# Fitting a minibinder to a GAF domain

The target is a GAF domain-containing protein, possibly just one domain of it. Its binding site spans helices, strands and loops, including the C-terminal tail.

Target sequence: MSKNKYEEVLMKIEKTLKEEKNAWKKLERVCELLREIPHYQWVGFYLVRGEELVLGPFSGEPTEHVRIPFGLGVCGRAAKEKRILVVQDVSKESNYLACSPKVKSEIVLPVFKEGEIIGELDIDSHYLSPFSDEDVSFLEVVAREVSDILYSIWRELHGWGKTSNL

Starting minibinder, 87 residues: MSFLERLAESPFFFFADDRGALLQVQQDSEGDIVIAVSARSRRDRRRLRRLLFRFVRRNFGLSPREIRELLLRGGNRAPNVLILVIR

Modelled complex:
Amino acid sequence: MSKNKYEEVLMKIEKTLKEEKNAWKKLERVCELLREIPHYQWVGFYLVRGEELVLGPFSGEPTEHVRIPFGLGVCGRAAKEKRILVVQDVSKESNYLACSPKVKSEIVLPVFKEGEIIGELDIDSHYLSPFSDEDVSFLEVVAREVSDILYSIWRELHGWGKTSNL
Amino acid sequence: MSFLERLAESPFFFFADDRGALLQVQQDSEGDIVIAVSARSRRDRRRLRRLLFRFVRRNFGLSPREIRELLLRGGNRAPNVLILVIR
Repeated sequence: MSKNKYEEVLMKIEKTLKEEKNAWKKLERVCELLREIPHYQWVGFYLVRGEELVLGPFSGEPTEHVRIPFGLGVCGRAAKEKRILVVQDVSKESNYLACSPKVKSEIVLPVFKEGEIIGELDIDSHYLSPFSDEDVSFLEVVAREVSDILYSIWRELHGWGKTSNL
Repeated sequence: MSFLERLAESPFFFFADDRGALLQVQQDSEGDIVIAVSARSRRDRRRLRRLLFRFVRRNFGLSPREIRELLLRGGNRAPNVLILVIR
């Protein structure tokens, strides 16, 4: 991957973070922009609620992994262990949540606010071993830059009712 | 203001009940409305279906037949999640 492509995408991300006013639309656009990187086929954010992850803004095919308990799958493990997980080949993972046969690899970056995990950036790839040290460095920057925005959505998830009007 | 008008202004909503069900509504960049209802337990699928139907009928005016057709298109395999997409 050309270093210029990562820089181009990051510049577009930083522009949308400044110009777009709605937190959800900001992160939805970030996911779309990240998918301009050829080996990022599905990009999404999850929000922490208790000991589970709730799907937030994403780009790509809809998924049935809307709620993921801590410890389950790559996302659940990253949340439980509070660290980046880079899975270069999901076929070698015993604890993988398979929803699409096209997905071959996954990278998950926890997002923190004041030392507490509030969510994750999750990226699926259709290629084997696509995630280089450059991908990790780039995505760590993105995760830091979106942390306040993800936190505002996190607050809405936790402010929306102990009771439901369902 | 109708829910559809509210959704155009703020493209996501969360609703929760006291039994662990969560309903999420978002409008994607293509204008499709994605509705997901989920629970902690696999045993809740029948209840999730009732919640989803009630919500969609109330807020989008779709008939039960229309909702069933959209759910079939969604390929809903997970026992504790139902996903519906409205174009």

Every structure and every effect on binding described here is a computational prediction, not an experimental measurement. Each mutant is made from, and compared with, the best design so far, called the incumbent.

## The target's tail

What happens when L23N puts an amide on the binder's second strand? The mutant ranks lower, and the starting design remains the incumbent. Binder L23 rests against target L166, whereas the mutant cannot be placed reliably on the target. Polar asparagine is probably a poor partner for that greasy side chain.

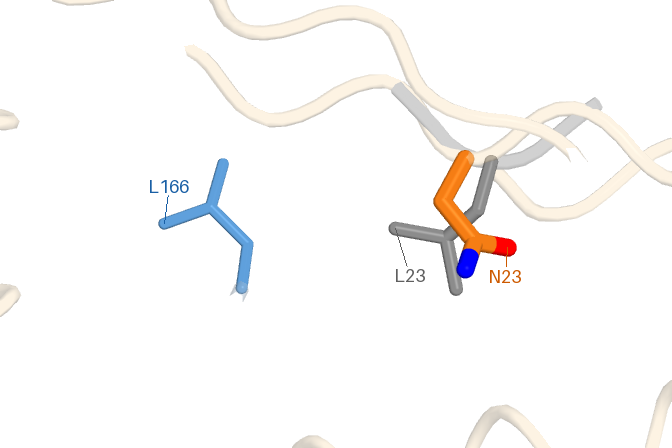
L23N beside target L166, with the old side chain gray, the new one orange and target residues blue. The close-ups each come from a single predicted structure, whose polar contacts are dashed; the text goes by what most predictions agree on, which may be fewer bonds.

How about F15L on the first strand, together with S29T in a loop? This pair ranks far worse and is dropped. Binder F15 lies against target W160 and L166, while binder S29 only grazes target E28 and E32. Losing the broad aromatic ring is a plausible cause, but the mutant has no dependable bound model and neither edit is tested alone.

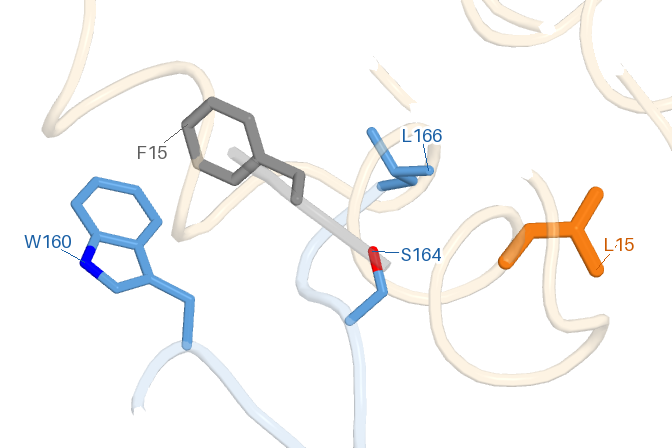
F15L, laid onto the earlier design's pose, with target W160, S164 and L166.

## The target's helices and the loop around E64

What does a negative charge do in the loop before the first strand, as in S10D? The mutant is predicted to bind more tightly and becomes the incumbent. Binder S10 hardly reaches target N22, and the new aspartate sits near target E156, a like charge, which does not explain the gain.

The benefit may arise elsewhere. Binder F14 now meets target V54, binder F55 meets target L166, and binder Q26 hydrogen-bonds to the backbone of target G56, although binder R54 loses its hydrogen bond to the target's L166 backbone.

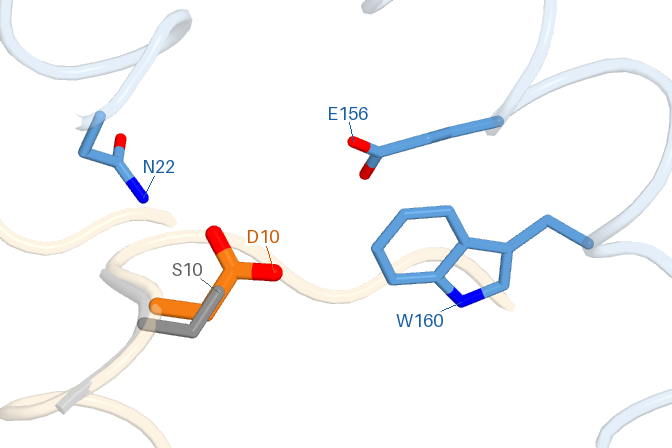
S10D with target N22, E156 and W160.

What if N76F places a ring in another binder loop? It is expected to be a weaker binder and is set aside. The asparagine only brushes target E64, while phenylalanine leans on target T63 and E64. However, the binder shifts: its P11 leaves target W24, and its F14 and Q24 leave target V54. The local gain seems to cost more valuable packing elsewhere.

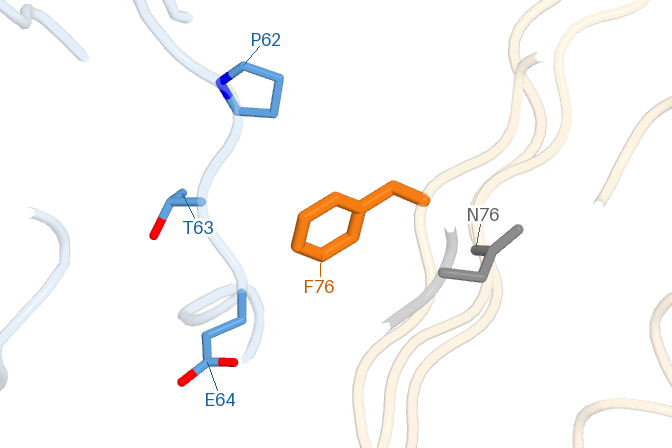
N76F with target P62, T63 and E64, the old binder laid onto the new pose.

Does lengthening an acid on the second strand, D28E, matter? Yes, the mutant ranks worse, so the aspartate stays. Binder D28 lies near the like charge of target E28, and the longer glutamate only skims target E28 and F58. It keeps the negative charge, while binder F14 loses target V54 and binder Q26 loses its bond to target G56. Both contacts appeared with S10D, and their loss may explain the decline.

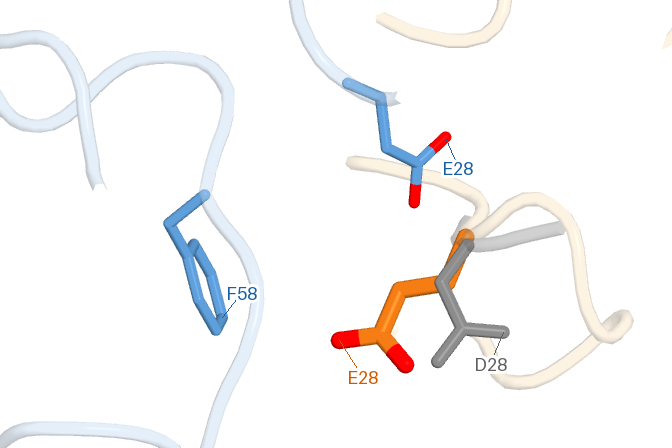
Binder edit D28E with target E28 and F58.

And Q27M, one position earlier? The rank is about the same, and the incumbent stands. Glutamine and methionine both make only glancing contact with target E28, so a more hydrophobic side chain apparently has little to work with here.

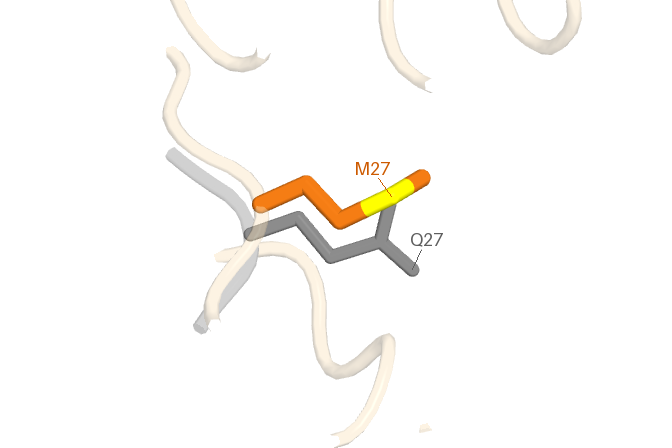
Q27M, with no target residue close enough to be drawn.

## From the target's tail to its strands

What comes of adding a hydroxyl to the first strand with F13Y? The mutant ranks about level and is not kept. Binder F13 is at the fringe of target W160 and L166; tyrosine settles against both and hydrogen-bonds to the L166 backbone. The extra contacts bring no evident reward, perhaps because the hydroxyl must give up bonds to water to make its new one.

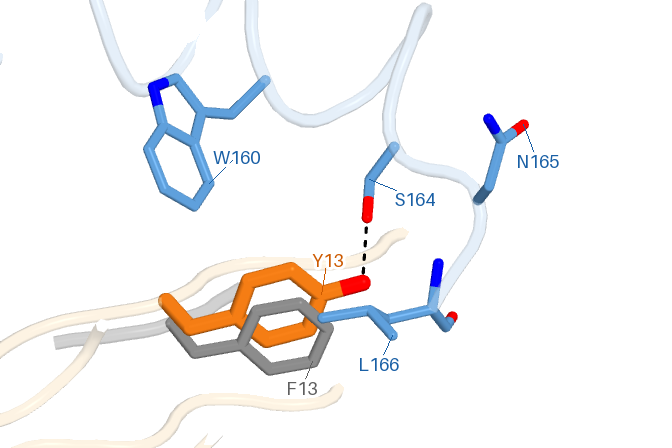
F13Y with target W160, S164, N165 and L166.

Further along that strand, how does A16E fare? It ranks far higher, and the incumbent now carries S10D and A16E. The small alanine scarcely reaches target R49 and G161, whereas glutamate forms salt bridges with target R49 and R67. Its reach and negative charge suit this pair of arginines, which probably outweighs the lost packing of binder A78 against target E64.

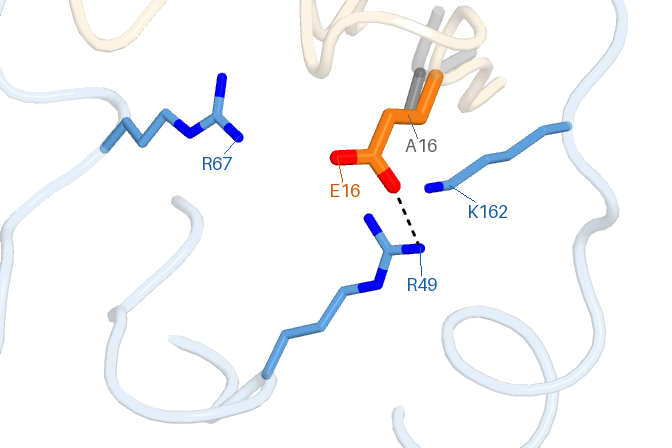
A16E with target R49, R67 and K162.

What follows when L22I on the second strand is paired with the loop edit N76H? Binding is predicted to be weaker, and neither edit is kept. Binder L22 touches target V54 and R67, but isoleucine, which branches nearer the backbone, retains only R67. Binder N76 by now has a backbone hydrogen bond to target E64, a residue that histidine merely grazes.

Binder E16 also loses its salt bridge to target R67, and binder F12 and A36 lose packing. New contacts from binder F15 and R58 to the target's tail apparently fail to compensate, though the blame cannot be assigned to either edit.

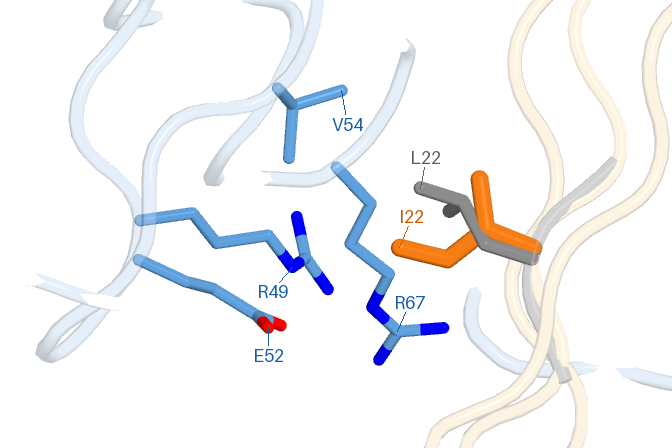
L22I with target R49, E52, V54 and R67.

Is one positive loop residue as good as another in R40K? Here the rank hardly moves, and arginine stays. Binder R40 forms a salt bridge with target E52 while sitting near the like charge of target R67. Lysine gives up the bridge and lies against R67, still charge beside charge. The bridge may be worth little, or the new packing may offset its loss.

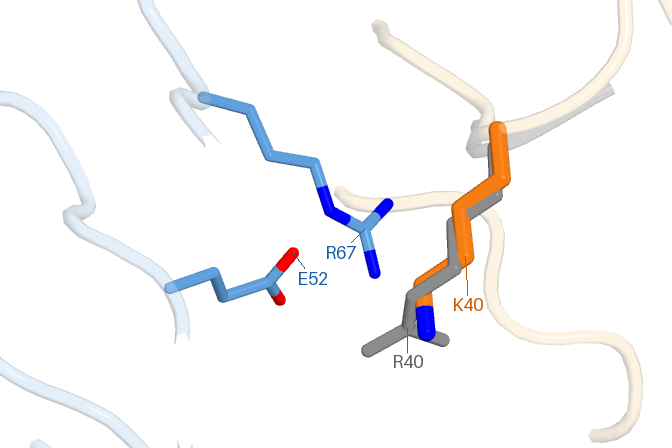
R40K with target E52 and R67.

## Around target W24 and E28

What do D28N on the second strand and L51I in the second helix do together? The mutant is expected to be a stronger binder, and both edits join the incumbent. Asparagine keeps roughly the aspartate's shape without its charge, and only lightly touches target E28. Binder L51 brushes target L166, while isoleucine has no lasting contact. Binder Q24 also gains packing against target V66.

Relief of repulsion is a reasonable inference, and fits the failure of the still acidic D28E to help. Neither edit is isolated, however, so the credit belongs to the pair.

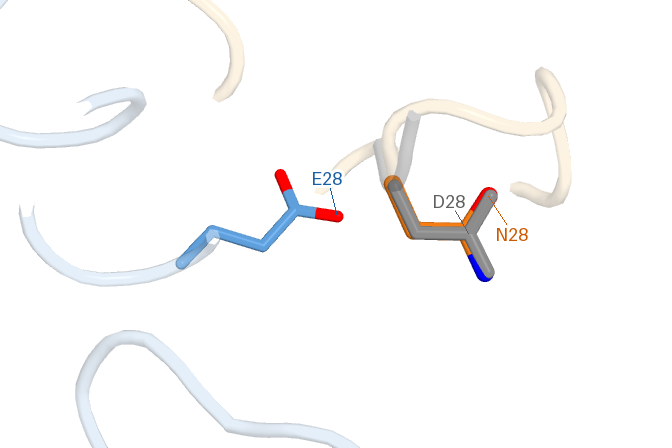
Binder edit D28N with target E28.

How does the same strand take an aromatic ring, with Q26F? The mutant ranks lower and is discarded. Binder Q26 fits against target W24 and F58 and hydrogen-bonds to the target's G56 backbone. Phenylalanine contacts target W24, L55 and G56, but loses F58 and cannot make that bond. Glutamine seems to suit this spot because it can both pack and satisfy a polar backbone group.

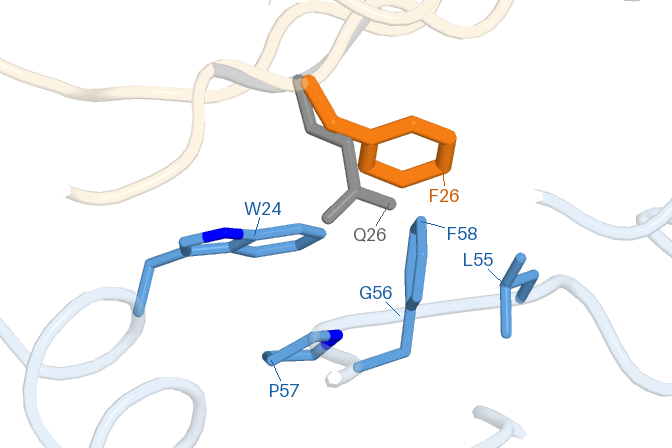
Q26F with target W24, L55, G56, P57 and F58.

## The periphery and the loop around target E64

What about P64R in the binder's third helix? The rank is essentially unchanged, so proline stays. Neither residue makes sustained contact with the target, which probably explains why so large a chemical change goes unnoticed.

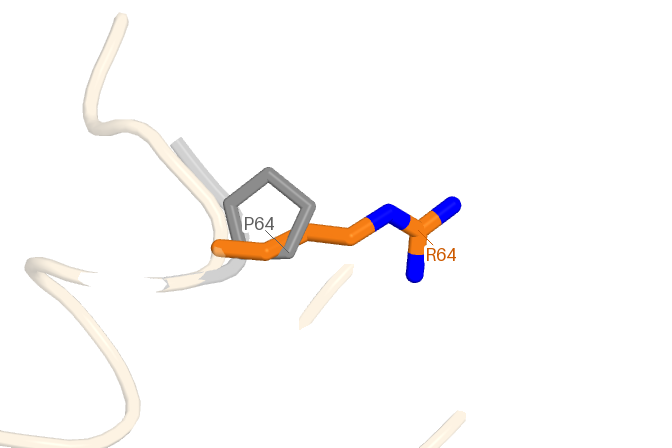
P64R, with no target residue near enough to show.

Does shortening a fourth-strand side chain through I83V make a difference? The mutant ranks about the same and is not adopted. Isoleucine and valine both rest on target E64, suggesting that the extra carbon adds little.

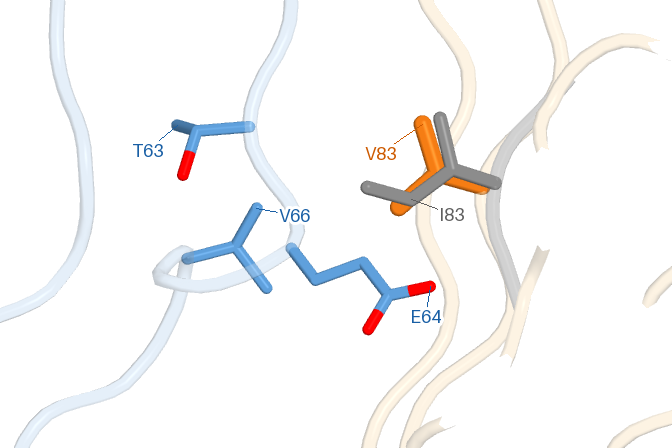
I83V with target T63, E64 and V66.

What happens when F3L removes a ring from the first helix? It ranks alongside the incumbent, which stays. Neither side chain holds a steady contact with the target. The backbone hydrogen bond from binder A8 to target K25 disappears at no apparent cost.

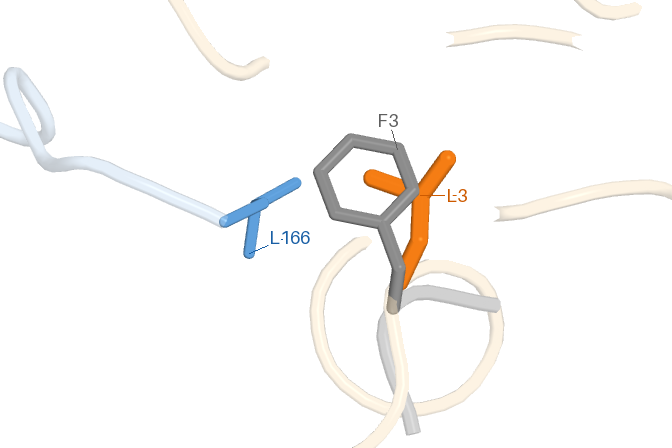
F3L with target L166.

And S2T, in the binder's N-terminal loop? Again the rank barely changes, and the edit is left behind. Neither serine nor threonine engages the target consistently. Binder A8 once more loses its bond to target K25, which suggests that this bond is dispensable.

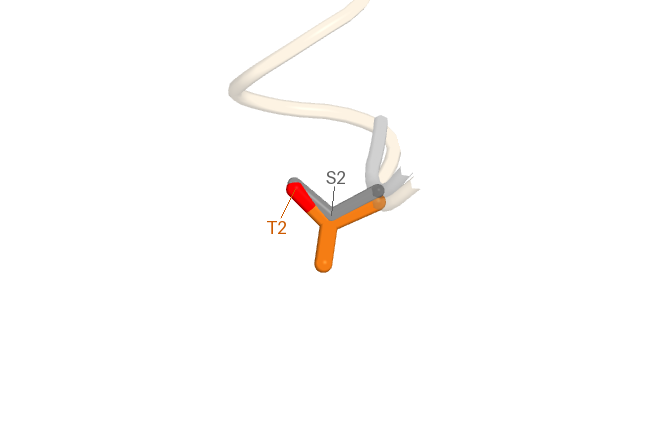
S2T, with no target residue within drawing distance.

How do N76F and I83V behave in combination? Together they rank about even with the incumbent, which is retained. Binder F76 lies along target P62, T63 and E64, replacing a backbone hydrogen bond to E64, while binder V83 only skims target T63, E64 and V66. Binder S38 gains a hydrogen bond to target R67, but binder V34 leaves target P62 and binder A78 loses its backbone bond to target E64.

Gains and losses appear to cancel. N76F alone ranked worse on an earlier incumbent, so the difference cannot be credited to I83V; in neither setting does the mutant with the ring rank higher.

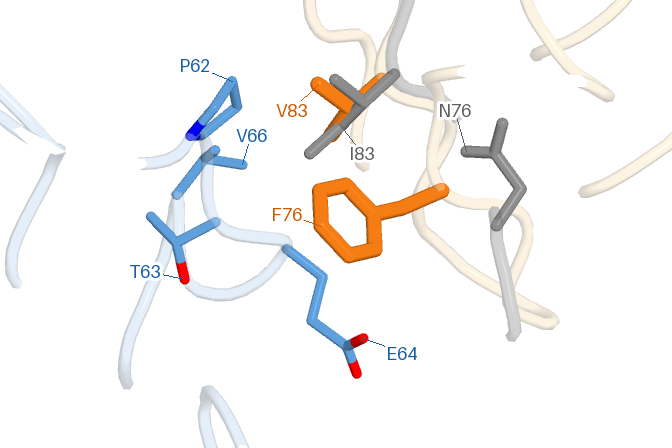
N76F and I83V with target P62, T63, E64 and V66.

## The whole interface

The best design carries S10D, A16E, D28N and L51I. It ranks far better than the start, and its interface is confidently predicted.

Final sequence: MSFLERLAEDPFFFFEDDRGALLQVQQNSEGDIVIAVSARSRRDRRRLRRILFRFVRRNFGLSPREIRELLLRGGNRAPNVLILVIR

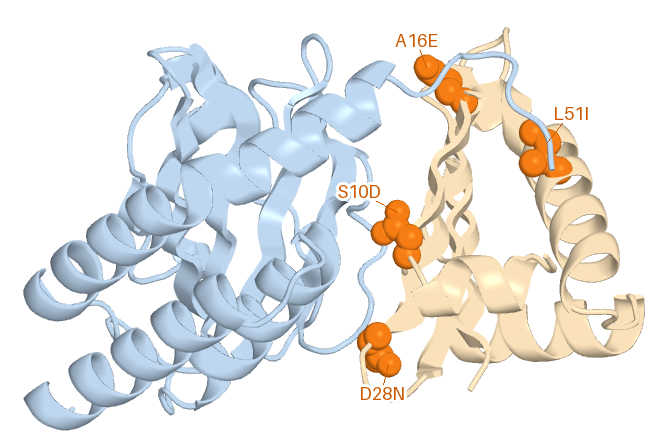
The final complex, with the target pale blue, the binder pale orange and side chains that differ from the start as orange spheres.

What, then, does this target want? The predictions most clearly favor glutamate at binder position 16, reaching target R49 and R67. They also favor aspartate at binder position 10, which hydrogen-bonds to target N22 in the final model, and neutral asparagine at position 28 opposite target E28, though only as tested with L51I.

The binder's first two strands carry much of the modelled interface. Its aromatic F12 and F14 cover target W24 and W160, its F15 lies along the target's tail, and its L22 meets target V54 and R67. The binder's glutamines Q24 and Q26 combine packing with hydrogen bonds to the target's backbone, while binder residues 76 to 78 hold target E64 through their own backbone.

The predictions disfavor asparagine in place of binder L23, phenylalanine at position 26 and glutamate at 28. Paired edits also counsel caution about shrinking binder F15 or reshaping L22. Rings at binder position 76 and single edits away from the interface bring no predicted gain, and any added contact is best weighed against those it displaces.